Substitutions in a nanobody designed against the nitrite reductase small subunit

The target was the nitrite reductase (NADH) small subunit from Actinomycetes.

Target sequence: MTLTGPSAGSRVRVCAVQDLEVERGRAALFGTVQIALFLLADGSVHAVSNLDPYSGANVMSRGIVGSRGETPTLASPMHKQIFDLRTGACIETQGREPASLRVWQVSVVDGHVEFDIEEIR

Starting nanobody sequence: DVQLVESGGGLVQAGGSLRLSCAASGFTFGRYNMYWGRQAPGKGREWVSGINYGSGATAYASSVKGRFTISRDNAKNTLYLQMNNLKPEDTALYYCARNDLDTGWLAYWGQGTQVTVSS

Computed backbone of the complex, before any changes:
């Protein structure tokens, strides 16, 4: 994926929403940053870091989507920590120190997933 | 340098309310998700609440959901936590926090503001 300039208003079109499977993660690489994309049953799309802060491995795209009440969640495949997909907060730390996933603002334009490249590094 | 300065703590009776503030400097506040955590005596730090920088979506630990409200004012570089219906188990040193974007750890914490809830 080629990044456009860092100045104001840079948008990146990643994929069509139809390329995503509901509740199945998809990793995308932008320079050195790996982003995990998730399409949820309600039609929302979420972009979080693929890096699991507890393991140090880029595995979050293989995580398990769930919910806690109205909160969409993502469980790490490695260590059972559970993250809130909207804020990135680790809401179940399994006794570890608090951590989070980086979260990017995502929009859907003409059926395609887009976000602001200025937010990547 | 990243600086986070909490205020608004104090002694309050159970059922009461407090509003915490966190003044942030040294980074572009409006570009970061922000979090509150707390540490009770003899325990490790625990996450309390978070707020997304763009959408404003919020999340809460189950122990505080429905009683606490996180908010932010990006023009003032300030994070807030409105705490209602306080319970003795809410007694803790409260910290605001920012993550390290590369690692995800909540690497930046303030010195904290003490909240003490009497029964």
């Amino acid at each position: 994926m080629t990044l456009t300039g860092p100045s104001a208003g840079s948008r990146v079109r990643v994929c069509a929403v139809q390329d995503l499977e509901v509740e199945r993660g998809r990793a995308a690489l932008f320079g050195t940053v790996q982003i995990a994309l998730f399409l949820l049953a309600d039609g929302s799309v979420h972009a979080v870091s693929n890096l699991d802060p507890y393991s140090g491995a880029n595995v979050m795209s293989r995580g398990i989507v769930g919910s806690r009440g109205e909160t969409p969640t993502l469980a790490s495949p490695m260590h059972k920590q559970i993250f809130d997909l909207r804020t990135g907060a680790c809401i179940e730390t399994q006794g570890r120190e608090p951590a989070s996933l980086r979260v990017w603002q995502v929009s859907v334009v003409d059926g395609h997933v887009e976000f602001d490249i200025e937010e990547i590094r | 340098d990243v600086q986070l300065v909490e205020s608004g703590g104090g002694l309050v009776q159970a059922g009461g309310s407090l509003r915490l503030s966190c003044a942030a400097s040294g980074f572009t506040f409006g570009r970061y998700n922000m979090y509150w955590g707390r540490q009770a005596p003899g325990k490790g730090r625990e996450w309390v609440s978070g707020i997304n920088y763009g959408s404003g979506a919020t999340a809460y630990a189950s122990s505080v959901k429905g009683r606490f409200t996180i908010s932010r004012d990006n023009a003032k570089n300030t994070l807030y936590l409105q705490m209602n219906n306080l319970k003795p188990e809410d007694t803790a040193l409260y910290y605001c926090a920012r993550n390290d974007l590369d690692t995800g750890w909540l690497a930046y914490w303030g010195q904290g503001t003490q909240v003490t809830v009497s029964s």

All structures and binding effects were computed rather than measured, and may be mistaken.

Round 1. With W105D, the predicted affinity of the binder fell far below that of the starting design, which remained the incumbent. In CDR3, W105 had lain against target P53, Y54, E97, P98 and A99, whereas the variant could not be placed reliably. Aspartate probably covered little of this largely nonpolar patch and brought a like charge near target E97.

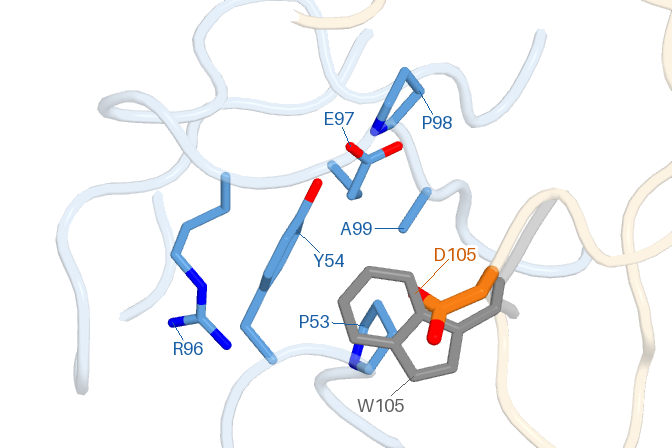
W105D laid onto the earlier pose, with the old side chain gray, the new one orange and target P53, Y54 and R96 to A99 blue. Only one of the repeated predictions is pictured each time, with dashes for its possible hydrogen bonds; some don't hold up in repeat predictions, and the text doesn't count them.

Round 2. Were the binder to take on I51E/S55N, the predicted result would be a loss of binding. In CDR2, I51 had grazed target T87, and the S55 backbone had hydrogen-bonded to target Q105. The variant sat differently, with N55 bonding to the backbone of target R11 and E51 making no lasting contact. Position 51 usually faces the nanobody core, where charge is costly, but the effects of the substitutions were not separated.

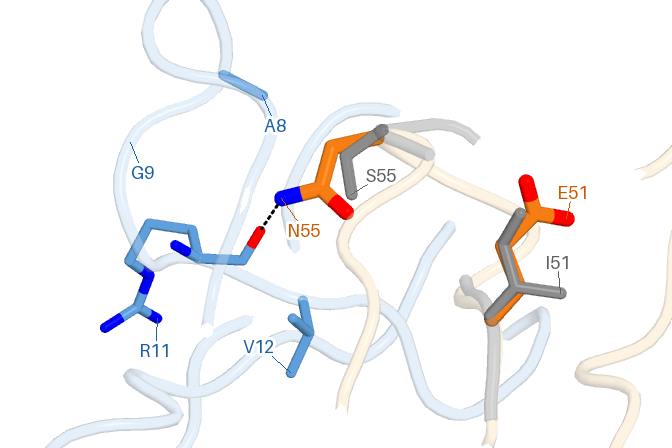
I51E/S55N near target A8, G9, R11 and V12, with the old binder laid onto the new pose.

Round 3. Provided D102F was present, the binder's modelled hold on the target loosened greatly. D102 in CDR3 had only brushed target L51, yet phenylalanine left the complex without a dependable arrangement. So marginal a contact did not explain the loss, although aspartate may have supported the shape of the loop.

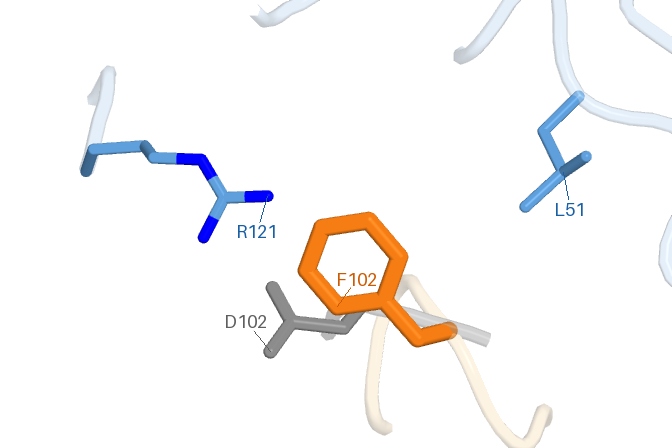
D102F laid onto the earlier pose, with target L51 and R121.

Round 4. In the event of G50F, affinity was expected to decrease. G50 in CDR2 had made glancing contact with target T87, while F50 rested against target F30 in a different binding orientation. The original arrangement probably had no room for a ring in place of glycine.

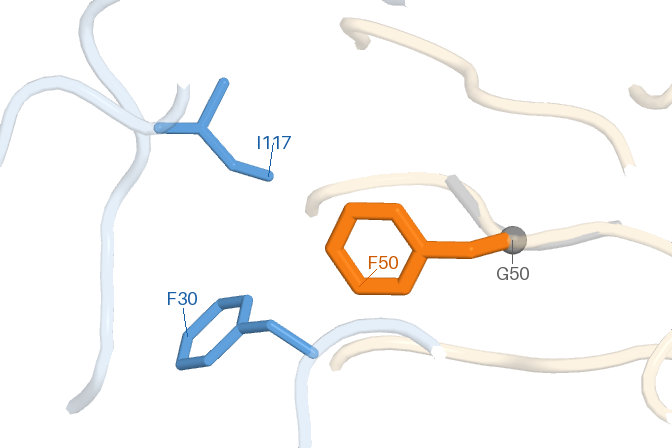
G50F near target F30 and I117, with the old binder laid onto the new pose.

Round 5. This round concerned T58L, which badly hurt predicted binding. T58 in CDR2 had lightly touched target R86 and T87, and no convincing complex emerged with leucine. A small polar side chain may have suited this polar edge or the local backbone better, but the contacts alone did not account for the size of the loss.

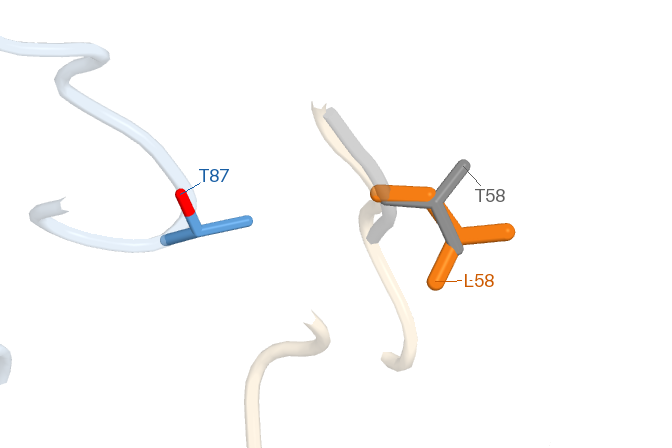
T58L laid onto the earlier pose, with target T87.

Round 6. When introduced into the binder, R31N severely impaired computed binding. R31 in CDR1 had just reached target E118 and E119, and the variant's position on the target was uncertain. Attraction between arginine and these glutamates can act without close packing, which may explain why neutral asparagine was a poor replacement.

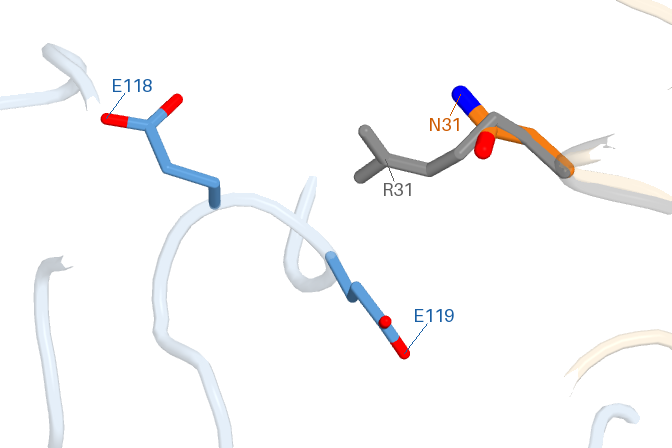
R31N laid onto the earlier pose, with target E118 and E119.

Round 7. With A57R/W105R, predicted affinity fell steeply. Binder A57 had leaned on target R86, and binder W105 had covered the patch around target P53 and P98. The variant had no well-defined binding mode. Repulsion from target R86 and loss of the aromatic ring were both plausible causes, the latter agreeing with round 1.

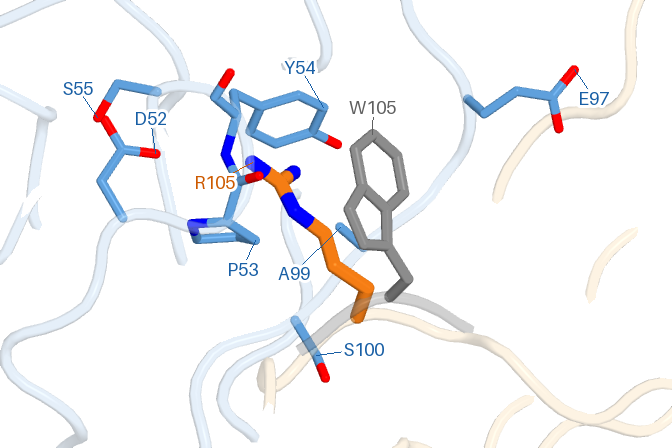
W105R laid onto the earlier pose, with target D52 to S55, E97, A99 and S100.

Round 8. Were the binder to carry T58Y/N99Y, a large loss of binding would be expected. N99 in CDR3 had hydrogen-bonded to target S100, and binder T58 had skimmed target R86 and T87. No trustworthy placement was obtained with the tyrosines. Either ring could have crowded a site suited to a smaller residue, and the starting design remained the incumbent.

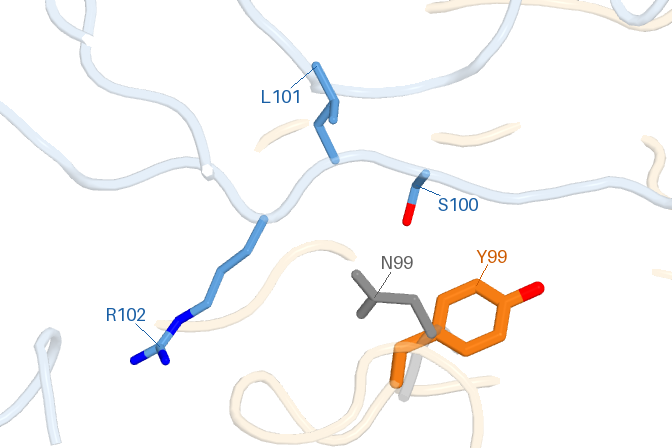
N99Y with target S100, L101 and R102.

Round 9. Provided G30S was present, the binder's predicted hold tightened, and this variant became the incumbent. Neither glycine nor serine at this CDR1 position touched the target consistently, but framework R45 gained a salt bridge to target E97. Serine may have restricted the loop's flexibility, though no direct contact explained the gain.

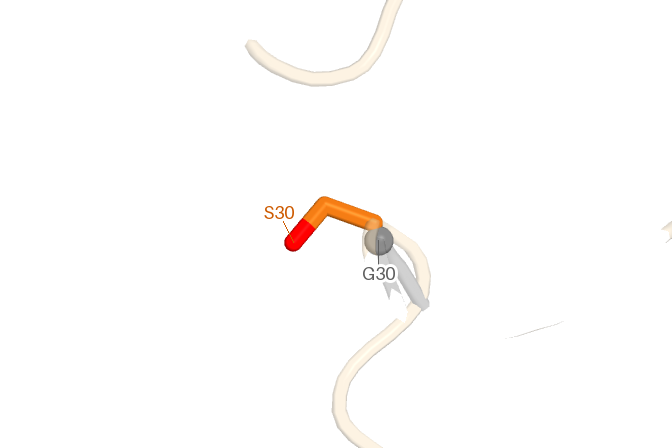
G30S, with no target residue near enough to be drawn.

Round 10. In the event of N52S, affinity was expected to drop far below that of the new incumbent. N52 in CDR2 had hydrogen-bonded to target Q105 and the backbone of target R86, while the variant lacked a reliable pose. Serine was probably too short to bridge these partners as the amide had.

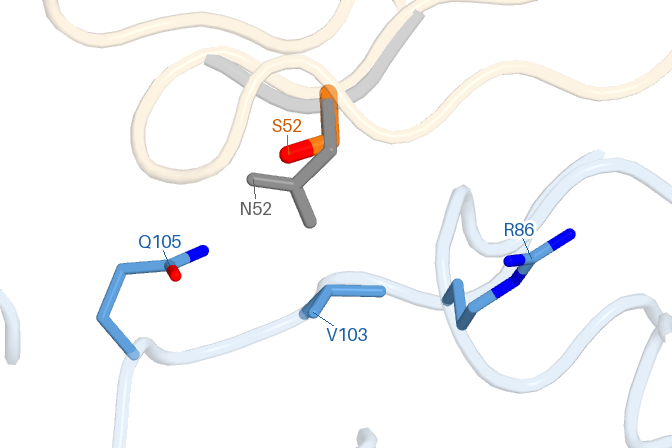
N52S laid onto the earlier pose, with target R86, V103 and Q105.

Round 11. Next came R31N/G54N, which greatly hurt modelled binding. The faint contacts of binder residue 31 moved from target E118 and E119 to E119 and I120, and binder N54 settled against target Q105, which glycine had only grazed. Binder L101 and W105 also gained packing with target R121 and P53, respectively. The added contacts did not explain the decline, but round 6 suggested that losing the arginine contributed.

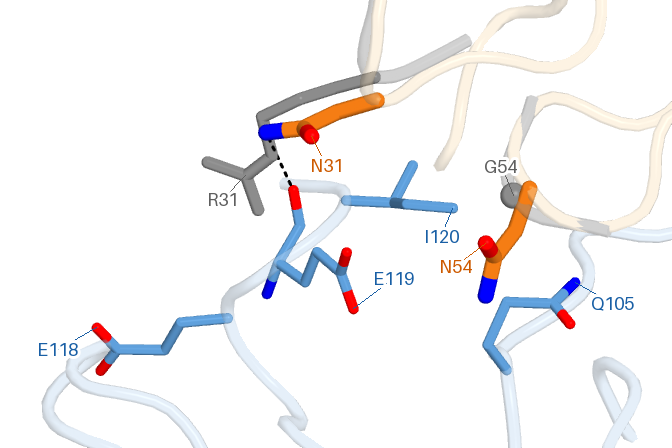
R31N/G54N with target Q105, E118, E119 and I120.

Round 12. When introduced together, L101Q/G104S strongly impaired predicted binding. In CDR3, L101 had lain along target R102, and G104 had used its backbone to hydrogen-bond with target S100, including main chain to main chain. The variant could not be positioned with confidence. Glutamine may have weakened the packing, or serine may have disfavored a backbone shape accessible to glycine.

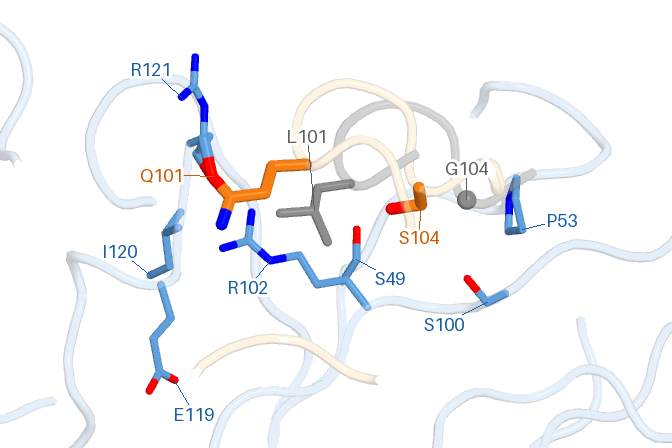
L101Q/G104S with target S49, P53, S100, R102 and E119 to R121.

Round 13. With D102Y, computed affinity fell sharply. Tyrosine brushed target L51 just as aspartate had, while framework W109 lost its contact with target P98. Together with round 3, this suggested that aromatic bulk or loss of charge at binder position 102 disturbed the interface indirectly.

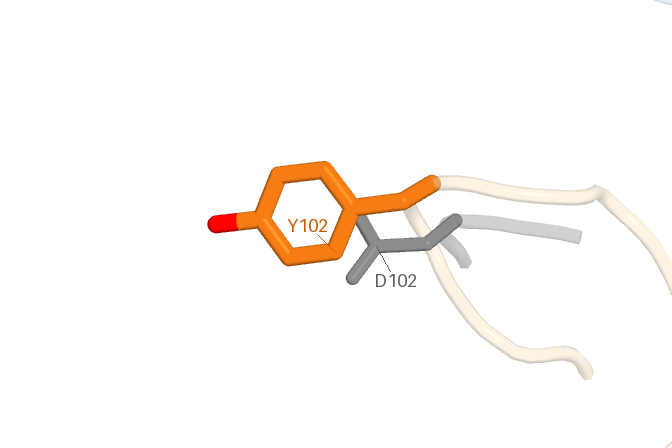
D102Y, with no target residue near enough to be drawn.

Round 14. Were the binder to take on Y35K, the prediction would be a large loss of binding. Binder Y35 had hydrogen-bonded to the backbone of target T87 and pressed against target A89 and S100. Lysine gave no credible complex, probably because a flexible, charged chain could replace neither the flat ring nor its precisely held hydroxyl.

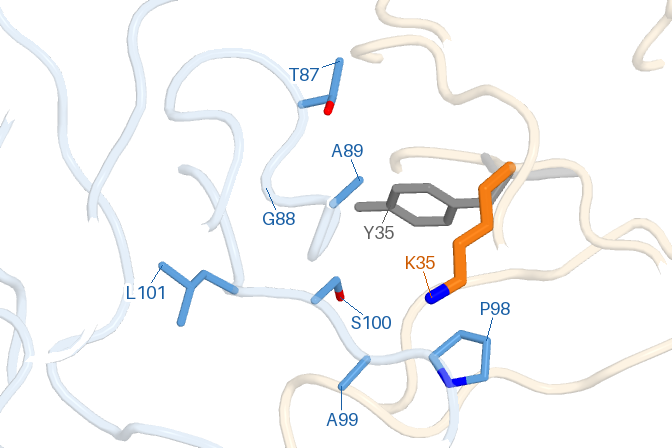
Y35K laid onto the earlier pose, with target T87 to A89 and P98 to L101.

Round 15. Provided Y53T/L101W was present, the modelled hold loosened greatly. Binder Y53 had rested on target Q105 and E119 and hydrogen-bonded to the latter, while binder L101 had met target R102. The variant's placement was unresolved. Threonine may have lacked the reach, or tryptophan may have been too bulky.

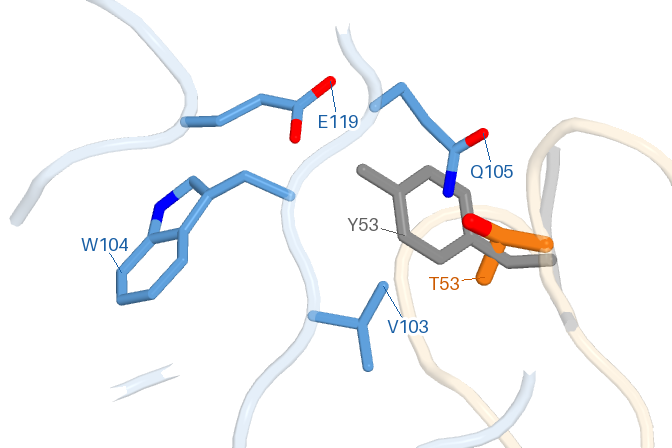
Y53T laid onto the earlier pose, with target V103, W104, Q105 and E119.

Round 16. In the event of A59S/A107S, affinity was expected to increase, and both substitutions joined G30S in the incumbent. In CDR2, S59 kept alanine's contact with target D84 and added packing and a hydrogen bond with target T87. Binder residue 107 made no persistent contact before or after, and binder W105 gained packing against target P53. The hydroxyl of S59 offered the most direct explanation, but neither substitution was tested alone.

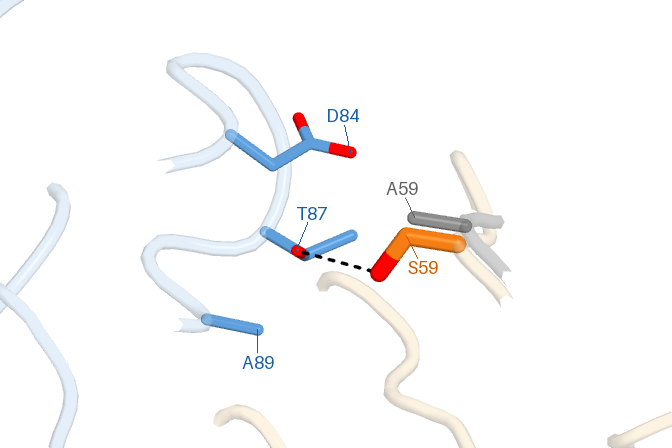
A59S with target D84, T87 and A89.

The best design overall carried G30S/A59S/A107S. It was predicted to bind far better than the starting nanobody, with a confidently modelled interface.

Final sequence: DVQLVESGGGLVQAGGSLRLSCAASGFTFSRYNMYWGRQAPGKGREWVSGINYGSGATSYASSVKGRFTISRDNAKNTLYLQMNNLKPEDTALYYCARNDLDTGWLSYWGQGTQVTVSS

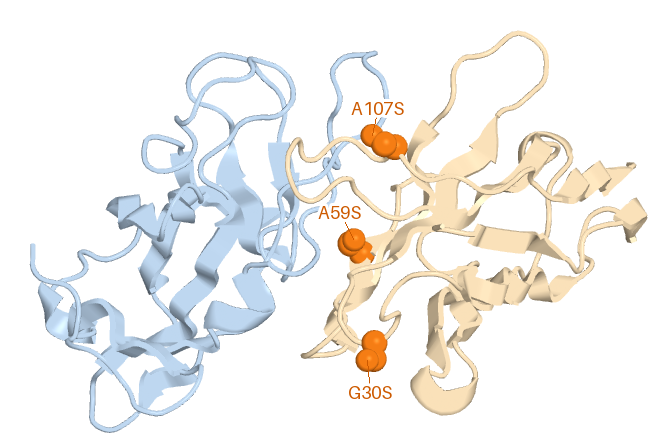
The final complex, with the target pale blue, the binder pale orange and the side chains of G30S/A59S/A107S as orange spheres.

The predictions favored a binder that covered the target's nonpolar surface with aromatic and aliphatic side chains. Binder W105 lay over target P53, Y54 and E97 to A99, binder L106 over target P98 and A99, and framework W47 over target A89, I91 and P98. Nearby, binder L101 met target R102, and binder N99 and the G104 backbone hydrogen-bonded to target S100.

Along target D84 to T87, they favored neutral hydrogen-bonding groups of the appropriate reach, namely binder N33, Y35 and N52, beside the small residues A57, T58 and S59. Target E119 was best matched by binder Y53 and a positively charged R31, and serine was preferred to glycine at binder position 30.

The predictions disfavored charged replacements for binder Y35 or W105, shortening of N52, asparagine in place of R31, leucine at position 58, and aromatic rings at positions 50 and 102. Binder positions that scarcely touched the target were not necessarily free to accept larger side chains.